# Reshaping a minibinder against Anopheles profilin

Let us begin with the tyrosine at the very end of our target, profilin from Anopheles. Its ring marked one edge of a site that ran across a largely hydrophobic helix face to an exposed strand. An 82-residue minibinder laid its first helix on that face and paired its first strand with profilin's.

Here is the target: MTSAAGVSKEEVAKIVQGFDKTELLTSGGVTLAGQRYIYLSGTDRVIRAKLGKTGVHCMKTQQAVIVSIYEEPVQPQQAASIVEKLGDYLITCGY

And here is the starting binder: DSDELLQLAKEELQEILQEFEEEFRRRRRRASESESESESEEEEAEGFEMYFYAEDGEVYLIQPVGAAPRKFRREEEEEDDD

Predicted starting complex, target first:
Amino acid sequence: MTSAAGVSKEEVAKIVQGFDKTELLTSGGVTLAGQRYIYLSGTDRVIRAKLGKTGVHCMKTQQAVIVSIYEEPVQPQQAASIVEKLGDYLITCGY
Amino acid sequence: DSDELLQLAKEELQEILQEFEEEFRRRRRRASESESESESEEEEAEGFEMYFYAEDGEVYLIQPVGAAPRKFRREEEEEDDD
């Protein structure tokens, strides 16, 4: 469903699968809103990718996956802090 | 149940973003000593979007309370296909 920023359910679902199968993202990249970001790194909980001035930071919680898209002057560390604070909060709340 | 998750996320995101904007503004003020400059209310929100993929399989755009809709999507297509 491509309702708001052109981000579709299928694009996000592939990222979610990439938490379990990293090669989906390392070989195909991370696609959001029709843009293919280059995979930078990932853990069982966090995935990071970048395309020029734009980047993506994703974090998995118990009941959701947070996907953020940021652009300069927002730095990767700032995006990580925002996403991880929110994700940790949700985990504490049982989500 | 997804509604509760989304509500909690929106409220917390608003608080987190406010803290980040305030910290950035404080750092500039201390560094320059002159305070006043042009403070644009919406500058920090413009470079950051967040989406949730919930267990119901839906994707939700999460925006802080009071934020204007972002024009990131294809709504700005001004050409009619006529």

Every structure and every shift in binding came from a computer's assessment of predicted interfaces, and none was measured. Each candidate was built on, and compared with, the best design so far, which I will call the template. All changes were in the binder.

## Glutamate 12 to aspartate, glutamate 55 to aspartate, glutamate 58 to alanine

On the binder's helix, Glu12 lay against profilin's Leu86 and Tyr89. Glu55, in a loop, shared a backbone hydrogen bond with profilin's Gln63, and Glu58, on the second strand, made a salt bridge to its Lys9.

The predicted verdict: a badly impaired binder. No reliable pose emerged. Shortening two side chains or removing the bridge might have been responsible.

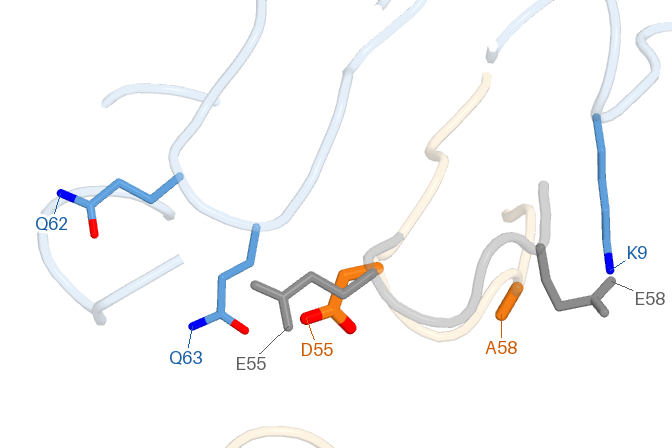
Glutamate 55 to aspartate and glutamate 58 to alanine near profilin's Lys9 and Gln63, with old side chains gray, new ones orange and target residues blue. Dashes in these pictures mark polar contacts in a single prediction; the text follows the consensus of the predictions, so the two can differ.

## Leucine 5 to isoleucine, phenylalanine 48 to tyrosine, phenylalanine 52 to arginine

The helix's Leu5 touched profilin's Leu90 and Tyr95. From the first strand, Phe48 reached the target's Ser68, Ala79 and Ile82, and Phe52 its Ile66, Leu86 and Leu90.

These changes yielded a far looser predicted binder, which could not be placed with confidence. I suspect the arginine, since burying charge among hydrocarbons is costly.

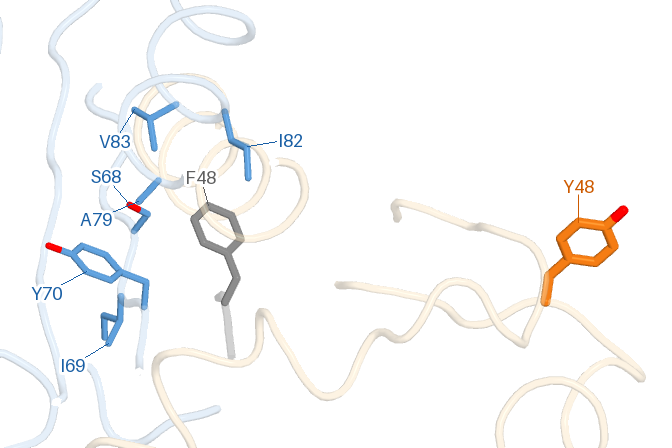
Phenylalanine 48 to tyrosine, overlaid on the template's pose, near profilin's Ser68, Ala79 and Ile82.

## Glutamate 4 to glutamine, glutamate 49 to lysine

Early in the helix, Glu4 grazed the target's Tyr95. Glu49, on the first strand, bonded backbone to backbone with its Ile69.

Basically, this pair pushed predicted binding nowhere. Gln4 gained packing and a hydrogen bond with Tyr95, to no evident benefit. Lys49 kept the strand bond, which does not involve the side chain.

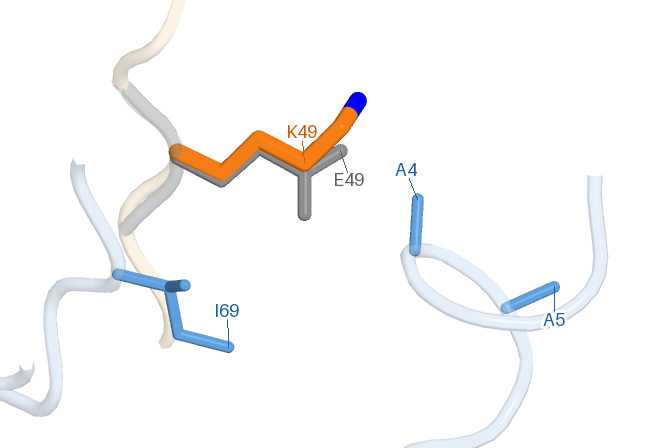
Glutamate 49 to lysine beside profilin's Ala4, Ala5 and Ile69.

## Glutamate 12 to aspartate, glutamate 19 to glutamine, glutamate 49 to proline

Glu12 rested on profilin's Leu86 and Tyr89, Glu19, farther along the helix, skimmed its Lys85, and Glu49 paired with its Ile69.

The computed verdict: severely impaired, with no trustworthy pose. Proline has no backbone amide hydrogen and could have disrupted strand pairing, although Asp12 had now appeared in two poor candidates.

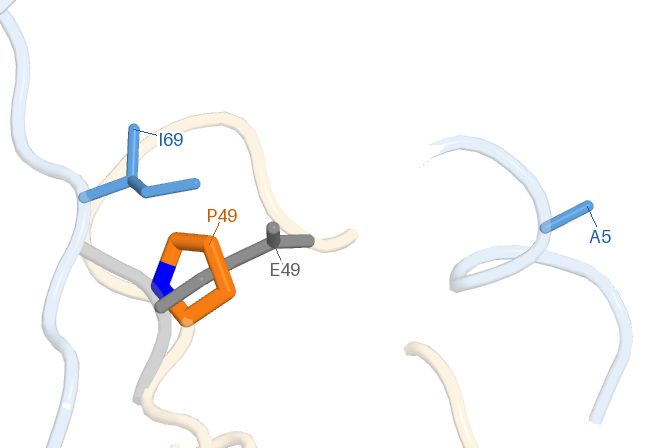
Glutamate 49 to proline beside profilin's Ala5 and Ile69.

## Glutamate 4 to isoleucine, glutamate 49 to lysine, phenylalanine 72 to tyrosine

Glu4 brushed profilin's Tyr95, Glu49 bonded to its Ile69, and Phe72, in a binder loop, just reached its Ala5.

The changes yielded a binder predicted to match the template. Ile4 leaned on Tyr95, Lys49 preserved the backbone bond, and Tyr72 hardly met the target's Ala4. These side chains seemed peripheral.

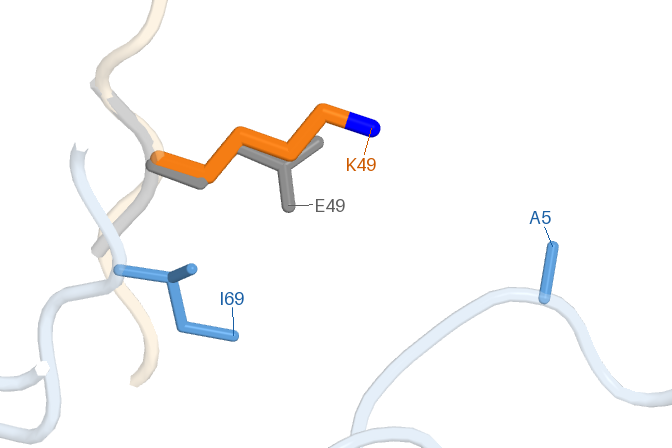
Glutamate 49 to lysine near profilin's Ala5 and Ile69.

## Glutamate 12 to lysine, phenylalanine 20 to glutamate, glutamate 49 to serine

The helix's Phe20 covered profilin's Gln78, Ser81 and Ile82, while Glu12 met its Leu86 and Tyr89, and Glu49 its Ile69.

In essence, modelled binding stayed put. Lys12 and Ser49 kept the old contacts, suggesting that neither position needed an acid. Glu20 still touched Ile82, hydrogen-bonded to Ser81 and formed a salt bridge with the target's Lys85, perhaps compensating for the missing ring.

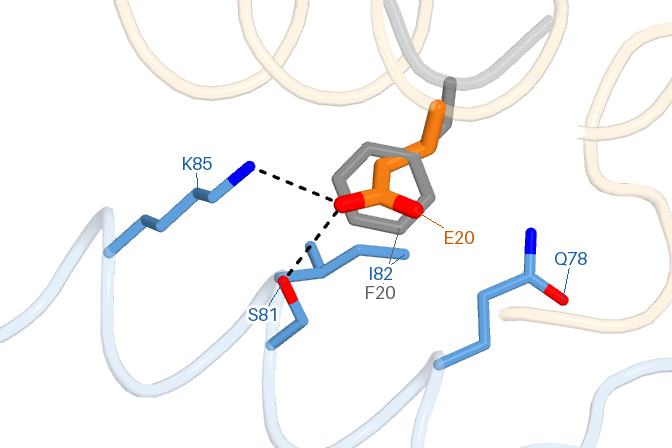
Phenylalanine 20 to glutamate among profilin's Gln78, Ser81, Ile82 and Lys85.

## Alanine 9 to proline, tyrosine 51 to tryptophan, glutamate 55 to lysine

Within the helix, Ala9 lightly touched profilin's Leu86 and Leu90. The first strand's Tyr51 lay on the target's Ala5 and Val7 and paired with its Val67, while Glu55 held its Gln63.

The verdict was much weaker predicted binding, and the pose was uncertain. Proline may have broken the helix, though it was never tried alone.

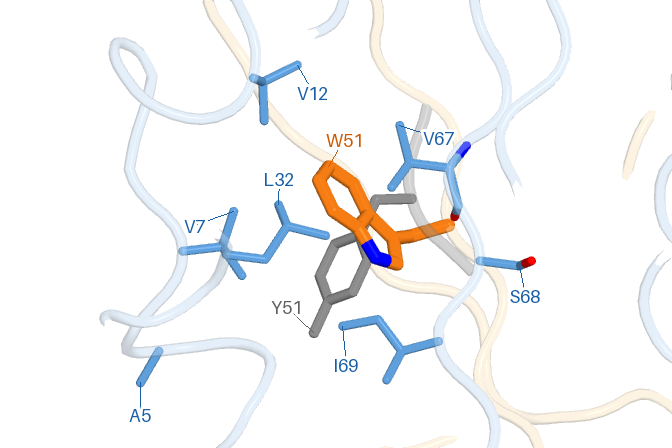
Tyrosine 51 to tryptophan near profilin's Ala5, Val7, Val67 and Ile69.

## Leucine 5 to phenylalanine, tyrosine 51 to tryptophan

Leu5 sat against profilin's Leu90 and Tyr95, and Tyr51 against its Ala5 and Val7.

Enlarging both yielded a looser predicted binder. Yet their contacts survived, and Trp51 added a hydrogen bond to the target's Ser3 and packing against its Ile69. The contacts did not explain this loss.

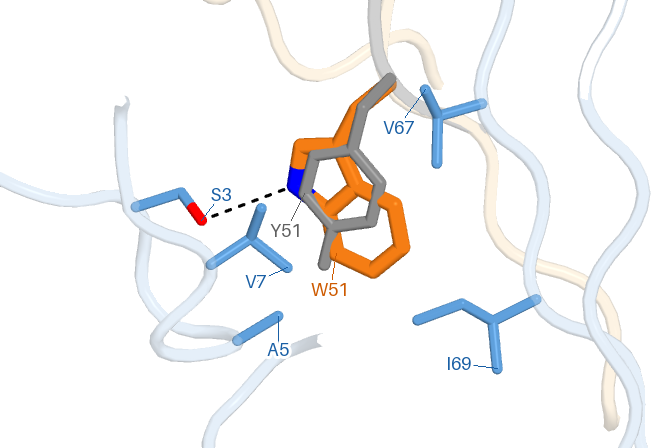
Tyrosine 51 to tryptophan with profilin's Ser3, Ala5, Val7 and Ile69.

## Leucine 5 to threonine, glutamate 49 to arginine, valine 59 to isoleucine

Val59, on the second strand, touched profilin's Lys9 and Val12. Leu5 met the target's Leu90 and Tyr95, and Glu49 its Ile69.

Basically, these changes pushed predicted binding downward, leaving no dependable pose to inspect. Threonine, polar and a poor helix former, was one possible cause.

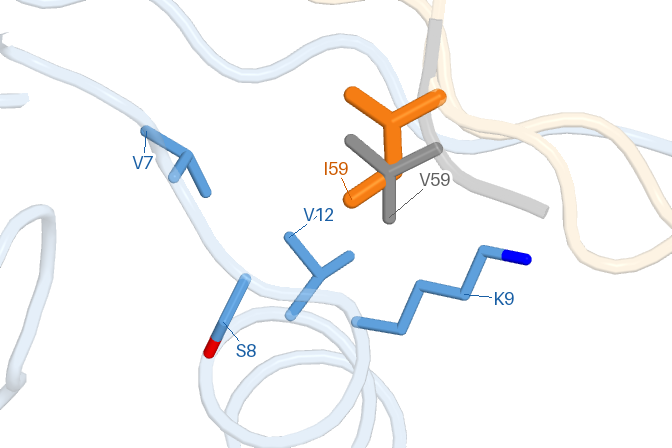
Valine 59 to isoleucine near profilin's Lys9 and Val12.

## Arginine 73 to methionine, arginine 74 to lysine

Both arginines sat in a binder loop, without lasting contact with profilin.

The predicted verdict: an equivalent binder. Neither replacement engaged the target steadily, which was probably why so little happened.

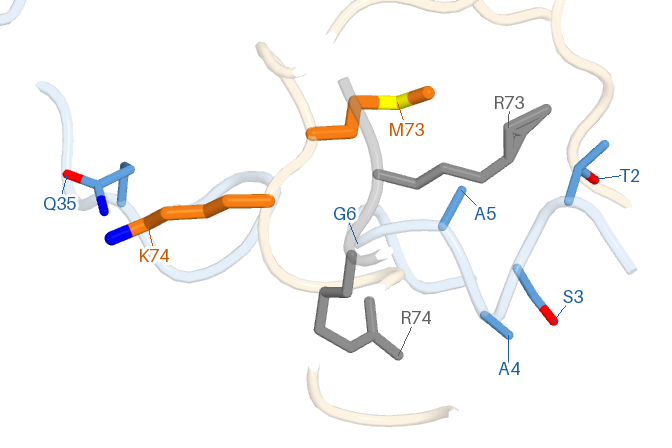
Arginine 73 to methionine and arginine 74 to lysine, with profilin's Thr2 through Gly6 and Gln35.

## Leucine 5 to tyrosine, alanine 54 to phenylalanine

Leu5 nestled against profilin's Leu90 and Tyr95, while Ala54, ending the first strand, grazed its Gln63 and Ala64.

The two rings yielded a much looser binder in the prediction, with no convincing placement. Either might have crowded this end of the interface.

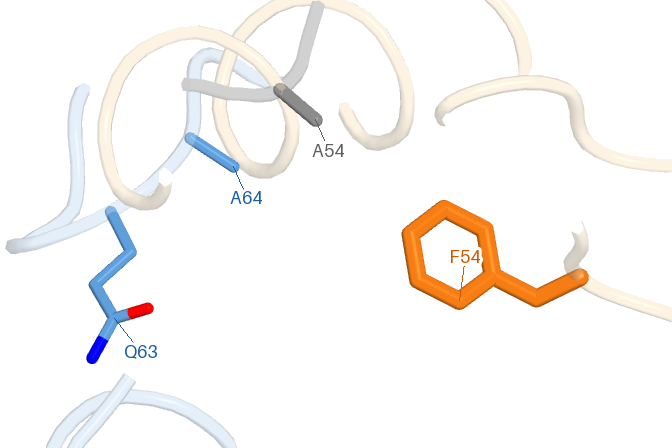
Alanine 54 to phenylalanine, overlaid on the template's pose, beside profilin's Gln63 and Ala64.

## Leucine 13 to arginine, glutamate 19 to leucine

From the helix, Leu13 pressed on profilin's Leu86, and Glu19 scarcely reached its Lys85.

Put simply, expected binding fell sharply, and the pose was unresolved. Arg13 plausibly brought charge into a hydrophobic seam, but its effect could not be separated from that of Leu19.

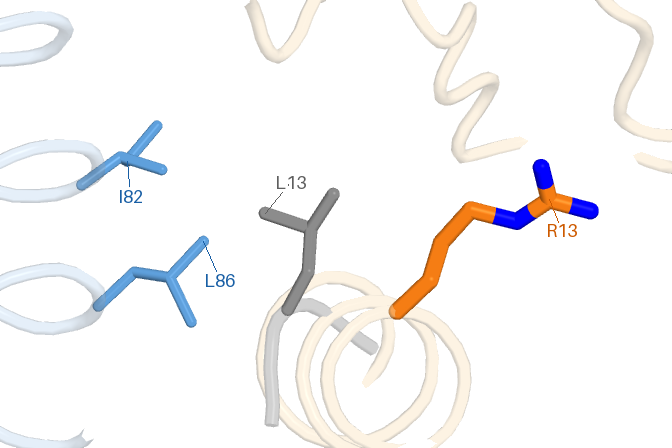
Leucine 13 to arginine, overlaid on the template's pose, near profilin's Ile82 and Leu86.

## Glutamate 4 to phenylalanine, leucine 5 to alanine, tyrosine 53 to methionine

Glu4 skimmed profilin's Tyr95, and Leu5 touched both that ring and its Leu90. On the first strand, Tyr53 covered the target's Val12 and Val16 and paired with its Val65.

The computed verdict: about equal. Phe4 and Ala5 both met Tyr95, and the binder's Ala9 picked up Leu90. This perhaps offset losses elsewhere, as Met53 let go of Val16, and Phe52 of profilin's Ile66 and Leu86.

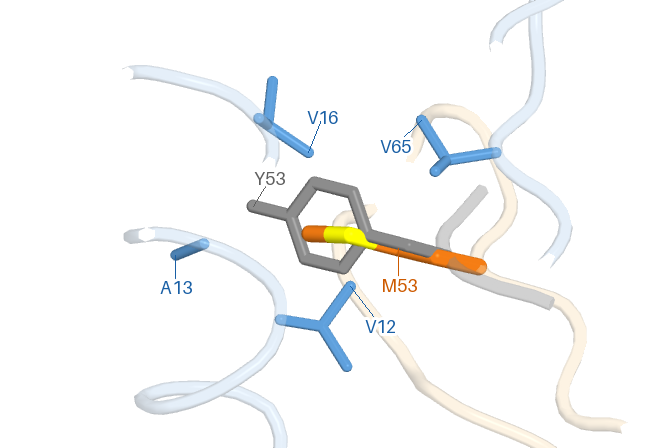
Tyrosine 53 to methionine near profilin's Val12, Val16 and Val65.

## Phenylalanine 20 to glutamate, glycine 47 to alanine, tyrosine 51 to leucine

Gly47, just before the first strand, made a backbone bond with profilin's Glu71. Phe20 covered the target's Gln78, Ser81 and Ile82, and Tyr51 its Ala5 and Val7.

This combination yielded a predicted equal of the template. Glu20 again found profilin's Ser81 and Lys85, Ala47 added packing against its Glu71, and Leu51 touched its Ala4 and Val7. The backbone bonds persisted, which may explain the tolerance.

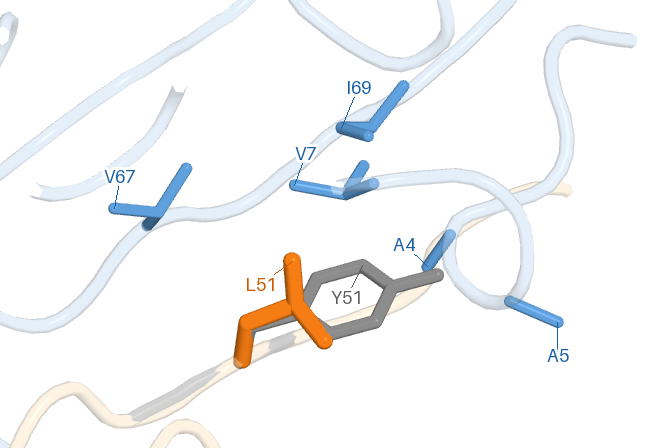
Tyrosine 51 to leucine near profilin's Ala4, Val7 and Val67.

## Phenylalanine 24 to tyrosine, glutamate 44 to phenylalanine

Neither the helix's Phe24 nor Glu44, in the loop before the first strand, touched profilin consistently.

Basically, this pair pushed predicted binding upward, and the candidate replaced the starting design as the template. Tyr24 reached the target's Pro73, Phe44 settled against its Val74, Gln78 and Ile82, and the binder's Phe48 also gained Val74. Together, the changes probably helped by burying more nonpolar surface.

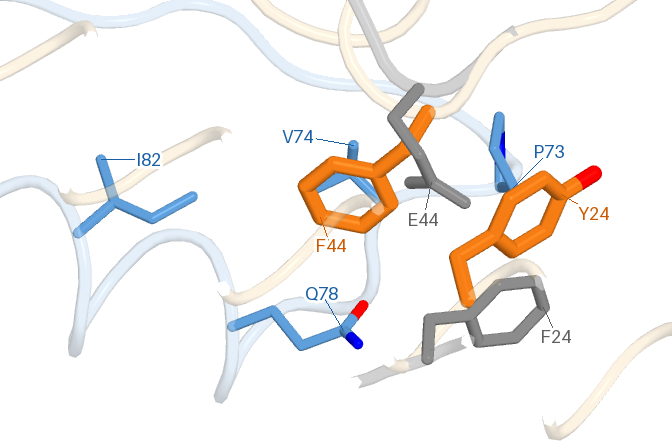
Glutamate 44 to phenylalanine and phenylalanine 24 to tyrosine by profilin's Pro73, Val74, Gln78 and Ile82.

## Phenylalanine 48 to leucine, glutamate 49 to serine, phenylalanine 52 to leucine

In this template, Phe48 touched profilin's Ser68, Val74, Ala79, Ile82 and Val83. Glu49 paired with the target's Ile69, and Phe52 met its Ala64, Ile66, Leu86 and Leu90.

The predicted verdict: an improved binder, and all three changes were carried forward. Leu48 lay against profilin's Tyr70 and Ile82, Ser49 kept the backbone bond, and Leu52 retained Ala64 and Ile66. The binder's Ala9 and Leu13 gained contact with Leu90 and Leu86, respectively, so smaller strand residues may have let the helix seat better.

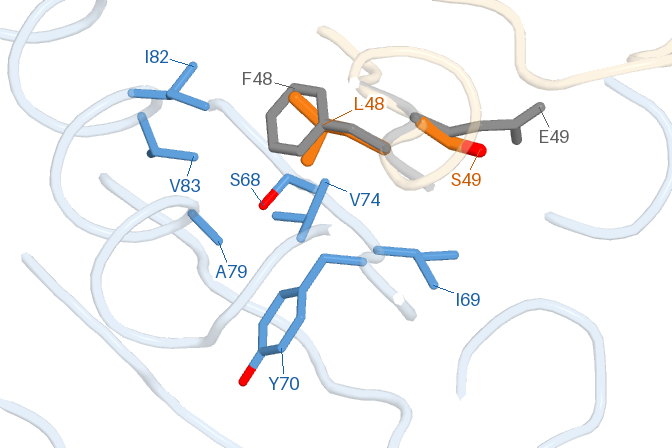
Phenylalanine 48 to leucine and glutamate 49 to serine near profilin's Ile69, Tyr70 and Ile82.

## Aspartate 1 to serine, tyrosine 53 to arginine, valine 65 to alanine

At the binder's tip, Asp1 brushed profilin's Tyr95. Tyr53 lay on the target's Val12, Val16 and Val65, while the binder's own Val65, in a loop, had no stable contact.

These changes yielded a tighter predicted binder, which became the template. Arg53 kept the backbone bond and touched Val12 and Val16, presumably through its hydrocarbon stem. Ser1 and Ala65 gained nothing, and Leu13 and Leu52 lost some packing, so the contacts left the improvement unexplained.

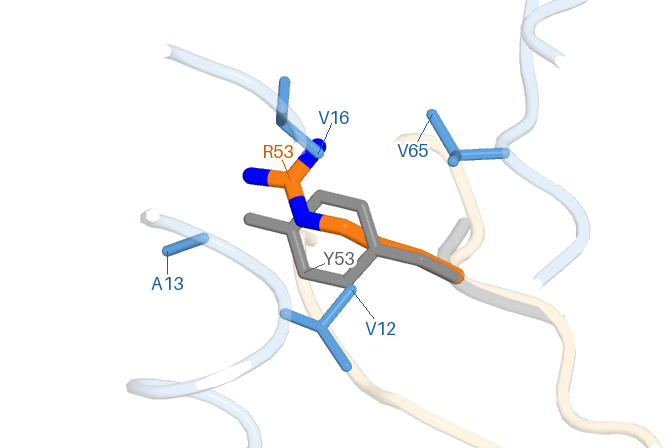
Tyrosine 53 to arginine near profilin's Val12, Val16 and Val65.

## Phenylalanine 20 to glutamate, arginine 53 to glutamate

Phe20 still covered profilin's Gln78, Ser81 and Ile82, and Arg53 spanned its Val12 and Val16.

In short, the two acids drove predicted binding steeply downward. Glu20 kept Ile82 and bridged to the target's Lys85, without a bond to Ser81, while Glu53 lost Val16. Since Glu20 had been tolerated twice, and Met53 had also lost Val16, I suspect the negative charge at position 53, although those earlier candidates used another template.

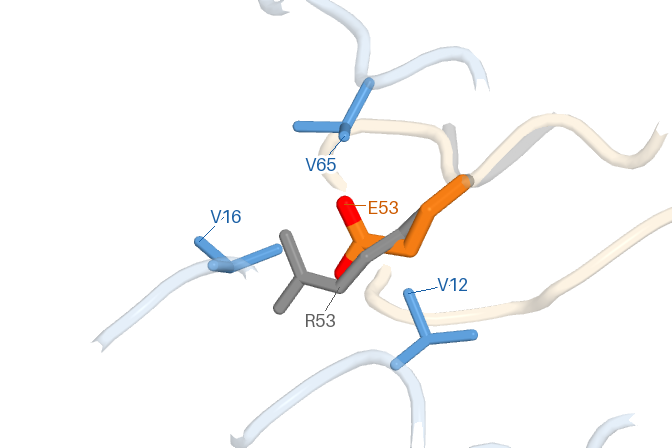
Arginine 53 to glutamate beside profilin's Val12, Val16 and Val65.

## Leucine 5 to methionine, tyrosine 51 to tryptophan

Leu5 touched profilin's Leu90 and Tyr95, while Tyr51 rested on its Val7 and paired with its Val67.

The modelled verdict: equivalent, so the template stayed. Met5 traded Leu90 for the target's Ala64, and Trp51 added packing against its Val67 and Ile69. The binder's Glu4 and Leu8 released Tyr95, possibly cancelling any gain.

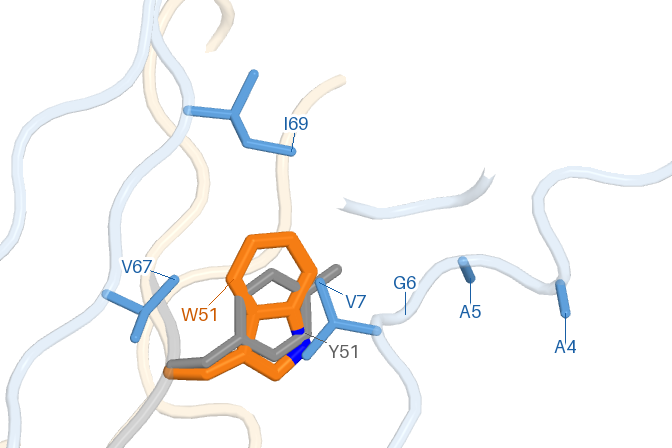
Tyrosine 51 to tryptophan beside profilin's Val7, Val67 and Ile69.

## What profilin asked of a binder

The best design overall was this: SSDELLQLAKEELQEILQEFEEEYRRRRRRASESESESESEEEFAEGLSMYLRAEDGEVYLIQPAGAAPRKFRREEEEEDDD

It carried Ser1, Tyr24, Phe44, Leu48, Ser49, Leu52, Arg53 and Ala65, and was predicted to bind far better than the starting design.

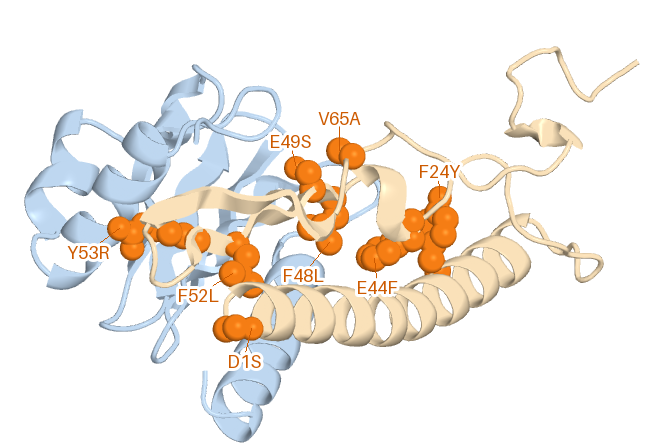
The final complex, with profilin pale blue, the binder pale orange and side chains that differ from the start as orange spheres.

So what should you take away? The predictions favored backbone pairing from binder positions 47, 49, 51, 53 and 55 to profilin's Glu71, Ile69, Val67, Val65 and Gln63. Alongside it, they favored a hydrophobic helix face at binder positions 5, 8, 9, 13, 16 and 17, covering the target from Ile82 to Tyr95. Position 20 accepted a ring or, in the starting design, glutamate.

The better predicted binders combined aromatics at 24 and 44, by profilin's Pro73 and Val74, with leucines at 48 and 52 and a long side chain at 53 across its Val12 and Val16. They also kept Glu58 opposite its Lys9.

As for what to avoid, changes always came in groups, so these are inferences. The predictions disfavored proline in the helix or paired strand, arginine at hydrophobic positions 13 and 52, aspartate at 12, glutamate at 53, and bulky rings at 5 and 54.